# Recognition of a Myxococcota thioesterase by a minibinder

Target, a thioesterase from Myxococcota: MTLESSFSTHAITIVVADADIDELGHASNIAYVRWIQDVAIAHSTAVGLDFEAYRRLGGVFFVRRHEVDYLRPVLRGDRLEVRTWIDSAMAAKCKRATEIINEAGTVVARAMTTWGYVEITSGRPVRIPEAVRSAFGMRPPISGGDAS

Starting minibinder, 82 residues: QETLEELKERIRRLFMEFMKEEEKKYHITPEIMREAERMLDEFMEWYLDDVPVDSDGYVILDEDLLAIEFEELMERIRALLQ

The two are predicted to dock like this:
């Protein structure tokens, strides 16, 4: 909570596997989406919010929208850092940013993922609990503010 | 069925109705009204960014979600009135 911006960042390392490669010889667009979801789950676990924690709270996040920029292809054996943070949150949804970075330090993909929070039993939108907001250091949206 | 512009107008009407009701209980200065309007503009940008629009230009709206998010906007504005 004390270091919201710096504490909300998480990363995993991926090595592009044979199963990720499509008929064009590079990682499929679906693989990128899987990595985006993988790092989101890893981040949630790192802040103490695994599935059992969400079940106890009675709510869970689901993806409303992925926006993905596919900037460079990646190949079998490439080593990637998948880095993520919560960009902003409102009452029942939040936006998660993700960057995928190769060994040369080049961003090969960027994503913004909108997550909605729902009651597990009904599937209806409900407010993100304070415990969840605090765990991620969630902030309200910044409209027209920090452009950098 | 609403277009994105029609949804924006509906949200503005909801905001104005809310402010008229709050005016019955609180003195709303021009400074407070300007801040509330700024908060509405921020809400509009963020909330509408991911609202799906079908191929005919009509929004695909989850009314429960709109209600929850708008209620939080109202709570934040009420905090200005104290």
């Amino acid at each position: 909570m004390t270091l919201e911006s710096s504490f909300s960042t998480h990363a995993i390392t991926i090595v592009v596997a044979d199963a990720d490669i499509d008929e064009l010889g590079h990682a499929s667009n679906i693989a990128y989406v899987r990595w985006i979801q993988d790092v989101a789950i890893a981040h949630s676990t790192a802040v103490g919010l695994d599935f059992e924690a969400y079940r106890r709270l009675g709510g869970v996040f689901f993806v409303r929208r992925h926006e993905v920029d596919y900037l460079r292809p990646v190949l079998r054996g490439d080593r990637l850092e998948v880095r993520t943070w919560i960009d902003s949150a409102m009452a029942a949804k939040c936006k998660r940013a993700t960057e995928i970075i190769n060994e040369a330090g080049t961003v090969v993909a960027r994503a913004m993922t909108t997550w909605g929070y729902v009651e597990i039993t009904s599937g209806r939108p409900v407010r993100i609990p304070e415990a969840v907001r605090s765990a991620f250091g969630m902030r309200p949206p910044i409209s027209g503010g920090d452009a950098s | 069925q609403e277009t994105l512009e029609e949804l924006k107008e509906r949200i503005r009407r909801l905001f104005m109705e809310f402010m008229k009701e709050e005016e019955k209980k609180y003195h709303i200065t021009p400074e407070i009204m300007r801040e509330a309007e700024r908060m509405l503009d921020e809400f509009m940008e963020w909330y509408l960014d991911d609202v799906p629009v079908d191929s005919d230009g009509y929004v695909i709206l989850d009314e429960d979600l709109l209600a929850i998010e708008f209620e939080e906007l109202m709570e934040r504005i009420r905090a200005l009135l104290q």

The site centres on two target loops, M90 to A92 and R124 to R127, whose nonpolar side chains and exposed backbone lie among positive charges. Nearby target strands supply R64, R65, K93 and K95. The binder meets this surface with the aromatic residues of its second helix, a pair of aspartates in the following loop, and a third helix that mixes aliphatic and acidic side chains.

All structures and binding outcomes here are computed predictions, and none comes from an assay. Each trial makes one edit to the parent, meaning the best design so far, and is compared with it.

1. L65F, in the binder's third helix, is expected to leave affinity about the same. In the parent, L65 lies against target K93 and P125. Phenylalanine keeps both and also reaches target R64, A92 and G116, while binder W46 loses touch with target C94 and binder E72 exchanges a hydrogen bond for a salt bridge. The ring appears to fit, but its wider reach brings no net advantage, and leucine stays.

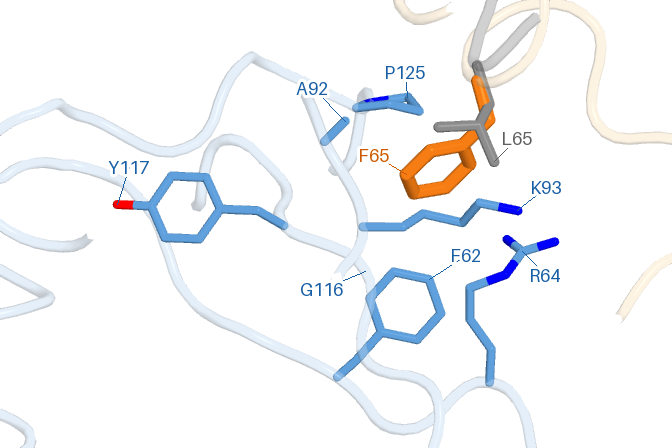
L65F beside target R64, A92, K93 and P125, with the old side chain in gray, the new one in orange and target residues in blue. Only one of the repeated predictions is pictured each time, with dashes for its possible hydrogen bonds; some don't hold up in repeat predictions, and the text doesn't count them.

2. E69I, one turn along the same helix, is expected to reduce affinity. The glutamate rests against target M90, A91 and A92 and hydrogen-bonds to the backbone of A91, A92 and K93. Isoleucine makes no lasting contact with the target, and new contacts elsewhere do not compensate. A carboxylate can accept hydrogen bonds from several backbone amides at once, and the inability of a hydrocarbon to do so probably explains the loss. E69 is retained.

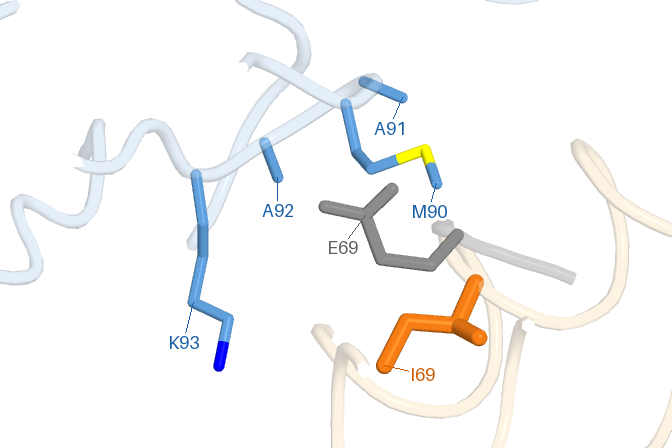
E69I with target M90, A91, A92 and K93.

3. With L65M, little change in affinity is expected. Methionine preserves the leucine's contacts with target K93 and P125 and extends to target R64 and A92. Since leucine, phenylalanine and methionine perform alike, the position seems to accept nonpolar side chains of quite different shapes. The parent is unchanged.

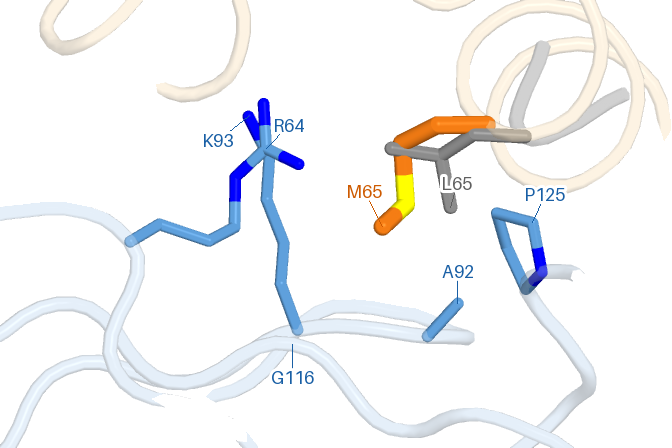
L65M among target R64, A92, K93 and P125.

4. I68P, also in the third helix, is expected to reduce affinity sharply. I68 sits against target P125 and V126, whereas the variant cannot be placed on the target with confidence, so its contacts are unknown. Proline lacks the amide hydrogen that a helix uses for its internal bonding, and may distort this one as well as removing the isoleucine's packing. The edit is dropped.

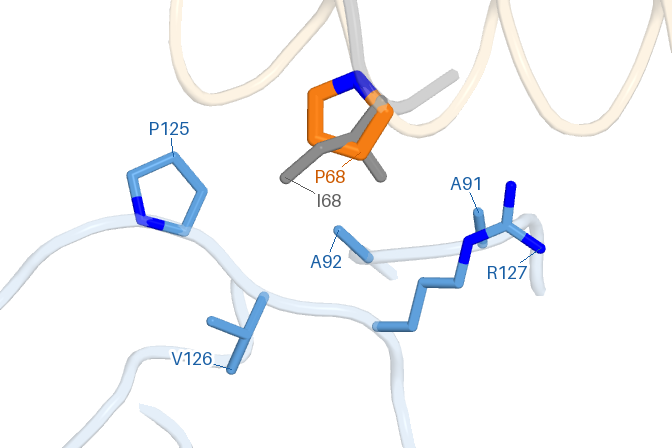
I68P with target A91, A92, P125 and V126.

5. In the loop after the binder's second helix, D50S is expected to reduce affinity. The aspartate forms salt bridges with target R64 and K93, and serine replaces them with only a hydrogen bond to K93. A neutral hydroxyl plausibly gives up the attraction to these basic residues while offering too little in return. The parent keeps D50.

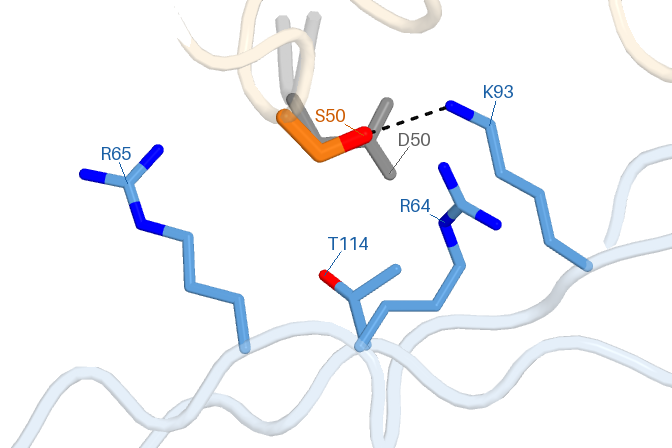
D50S near target R64, R65, K93 and T114.

6. D62M, in the loop leading into the third helix, leaves expected affinity essentially level. The aspartate only grazes target P125, and methionine settles against it. Other contacts shift in both directions: binder R76 reaches target I142, for instance, while binder W46 loses its packing against target K93 and C94. Gains and losses may cancel, and the edit is not carried forward.

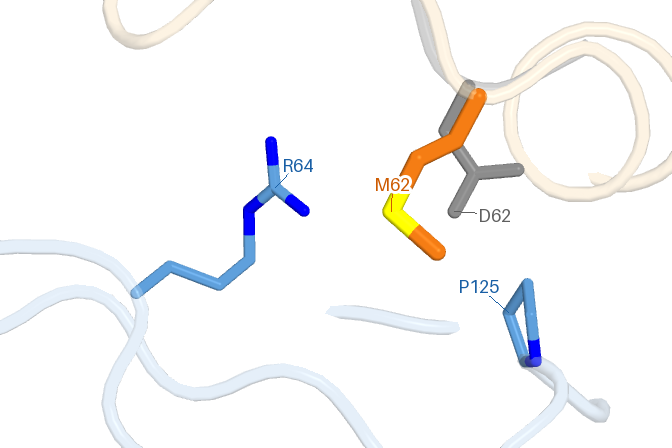
D62M beside target R64 and P125.

7. The edit I68W is expected to reduce affinity greatly. The isoleucine's fit against target P125 and V126 gives way to a complex with no reliable arrangement. Tryptophan is hydrophobic and compatible with a helix, so those properties alone seem insufficient here. Its indole may be too large for the space beside the target loop. The parent stands.

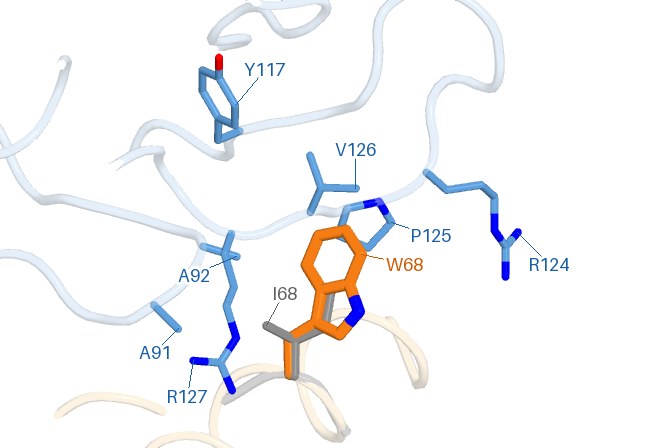
I68W with target A91, A92 and the loop from R124 to R127.

8. For E42H, in the second helix, no appreciable change in affinity is expected. The glutamate makes only marginal contact with target S143, and histidine leans on the neighbouring I142 instead. Trading one peripheral contact for another, with no hydrogen bond gained, appears to count for little. The edit is not kept.

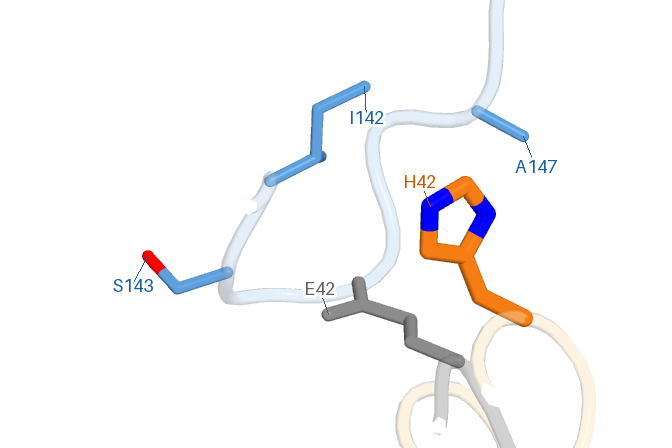
E42H near target I142, S143 and A147.

9. I68S is expected to reduce affinity by a wide margin. No dependable binding mode emerges for the variant. Serine is small and polar, so excess bulk cannot be the cause. More likely it lacks the nonpolar surface that isoleucine presents to target P125 and V126. Isoleucine remains.

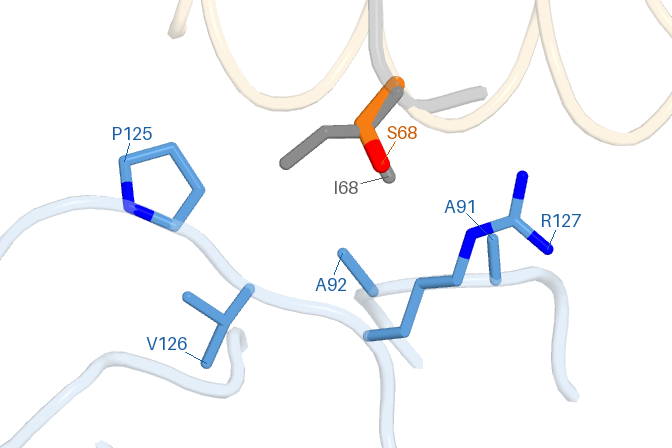
I68S with target P125, V126 and R127.

10. With I68T, affinity is expected to be greatly reduced, and the model again finds no convincing placement. Threonine branches at the beta carbon as isoleucine does, but is shorter and bears a hydroxyl. Branching alone apparently cannot reproduce the packing against target P125 and V126, and the edit is set aside.

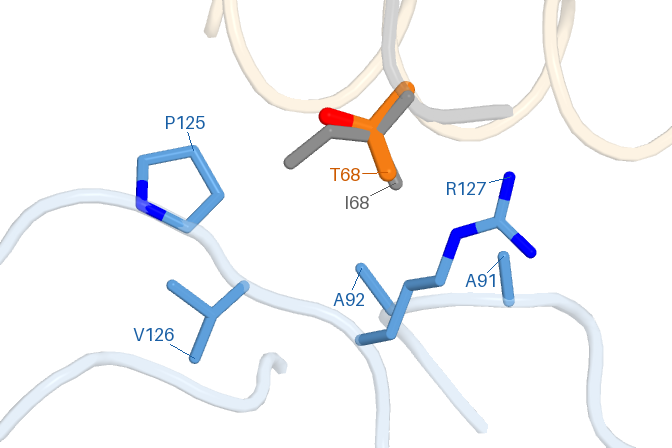
I68T alongside target A91, A92, P125 and V126.

11. I68Y is expected to reduce affinity steeply. The variant's position on the target is too uncertain to show what replaces the contacts with target P125 and V126. Proline, small polar residues and large aromatics have all fared badly, which suggests that this spot needs both the size and the aliphatic character of isoleucine. The starting design is still the parent.

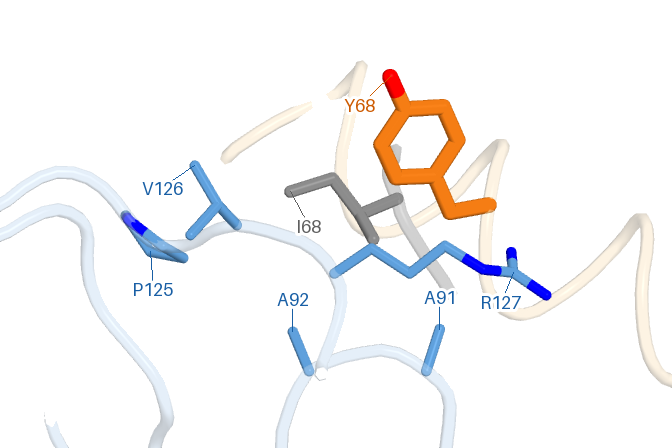
I68Y with target A91, A92, P125, V126 and R127.

12. D50Y is expected to have little effect on affinity. The salt bridges to target R64 and K93 disappear, as does the backbone hydrogen bond from binder Y47 to target K93, but the tyrosine lies against target R65. That packing may supply the compensation that serine lacked, implying that a negative charge is useful here but replaceable. The parent does not change.

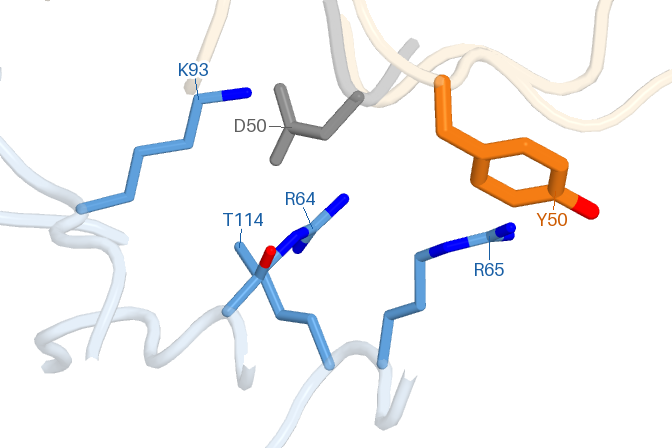
D50Y among target R64, R65, K93 and T114.

13. L80F, near the end of the third helix, is expected to enhance affinity. Neither leucine nor phenylalanine touches the target consistently in this comparison. Binder E72 gains a salt bridge to target R127 and loses its hydrogen bond to the backbone of target A91, but the same exchange accompanies L65F and D62M without benefit. The contacts therefore do not explain the result. The L80F variant becomes the parent.

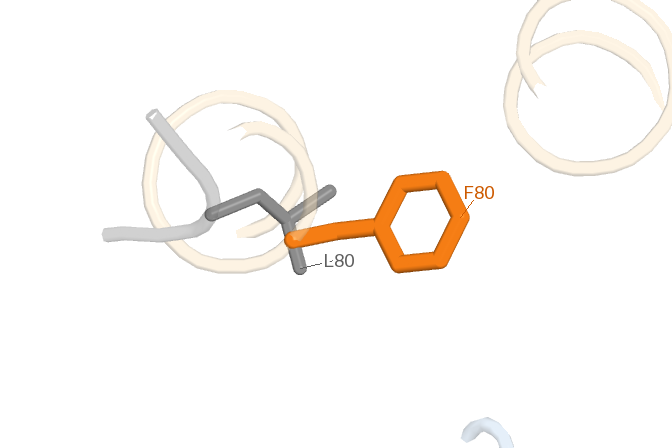
L80F, with no target residue near enough to be drawn.

14. On this parent, D50G is expected to enhance affinity. The aspartate pairs with target R64 and K93 and touches target R65 and T114. Glycine instead makes a backbone hydrogen bond to target R65, while binder D49 loses its own. In addition, binder D62 now pairs with target R64, binder W46 gains a backbone hydrogen bond to target K95, and binder Y47 shifts its packing from target M90 to K93. Glycine permits backbone angles that are less accessible to aspartate, serine or tyrosine, and may let the loop settle in a way that repays the lost charge. D50G is carried forward with L80F.

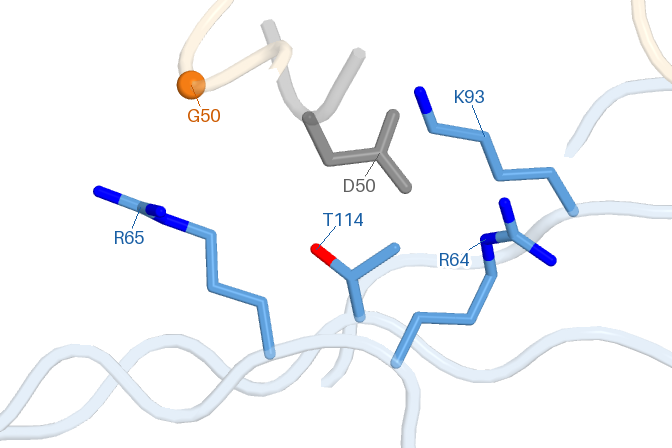
D50G beside target R64, R65, K93 and T114.

15. E42Q is expected to enhance affinity. In the parent, the glutamate simply rests against target S143. Glutamine hydrogen-bonds to both the side chain and the backbone of S143 and also contacts target I142. Its amide can donate hydrogen bonds, which a carboxylate cannot. Histidine also reaches I142, on the earlier parent and without benefit, so the hydrogen bonds are the likelier source of the gain. E42Q joins the parent.

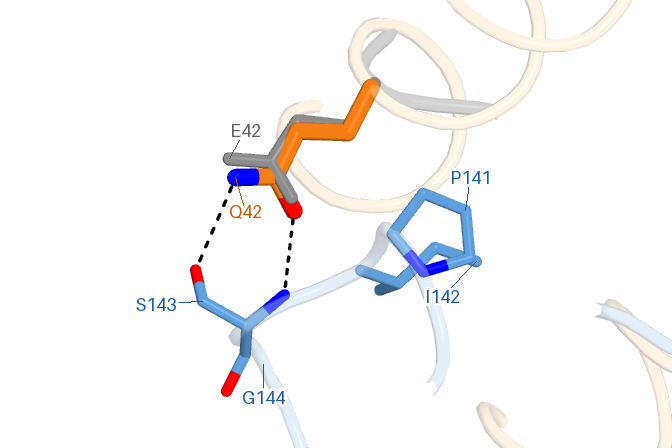
E42Q with target P141, I142, S143 and G144.

16. W46Y, in the second helix, is expected to reduce affinity severely. Tryptophan spreads across target S88, A89, M90, K93, K95 and P141, with a hydrogen bond to S88 and a backbone hydrogen bond to K95. Tyrosine retains only the packing against S88, M90 and P141. A turn away, binder Q42 also loses its hold on target I142 and S143, and added packing elsewhere does not make up the deficit. The smaller ring probably cannot match the breadth and hydrogen-bond geometry of the indole. W46 is kept.

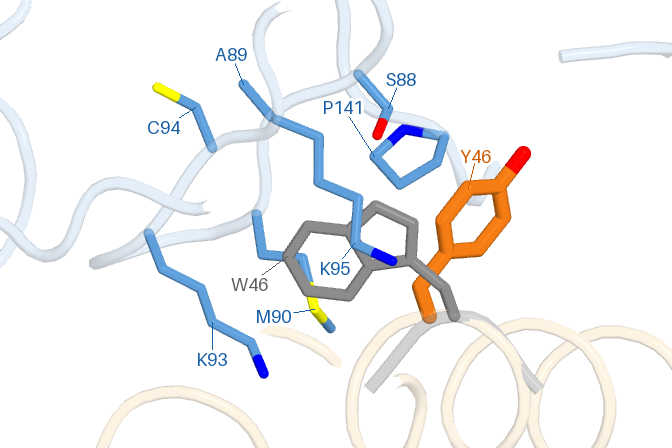
W46Y among target S88, A89, M90, K93, K95 and P141.

The best design combines E42Q, D50G and L80F, and is predicted to bind far better than the starting one.

Final sequence: QETLEELKERIRRLFMEFMKEEEKKYHITPEIMREAERMLDQFMEWYLDGVPVDSDGYVILDEDLLAIEFEELMERIRAFLQ

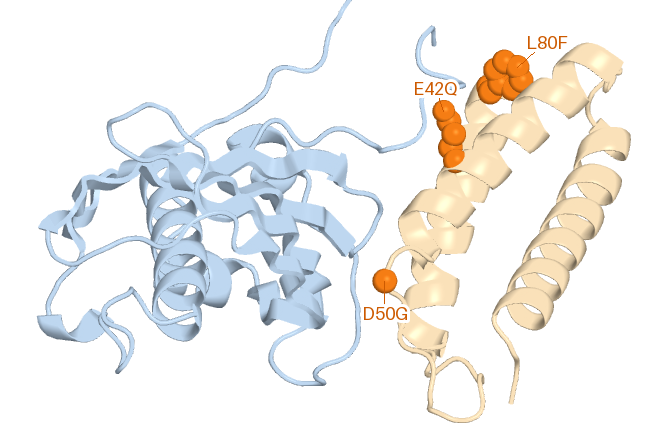
The whole final complex, with the target in pale blue, the binder in pale orange and the side chains that differ from the start as orange spheres.

Against this target, the predictions favor a binder built around W46, I68 and E69. Position 46 calls for a broad indole that covers target S88 to M90 and hydrogen-bonds to S88. Position 68 calls for isoleucine against target P125 and V126, and position 69 for a carboxylate facing the target backbone from A91 to K93. In the final model, acidic binder residues meet the surrounding target charges: D49 pairs with K95, D62 with R64, D64 with R124, and E72 and E75 with R127, although most of these pairs are untested by edits.

The predictions also favor an amide at binder position 42 to engage target S143, glycine in the loop at 50, and phenylalanine at 80, which touches target G145 in the final model but whose benefit remains unexplained. Binder position 65 accepts several nonpolar side chains. The changes to avoid are tyrosine at 46, serine at 50, an aliphatic replacement for E69, and proline, small polar residues or large aromatics at 68.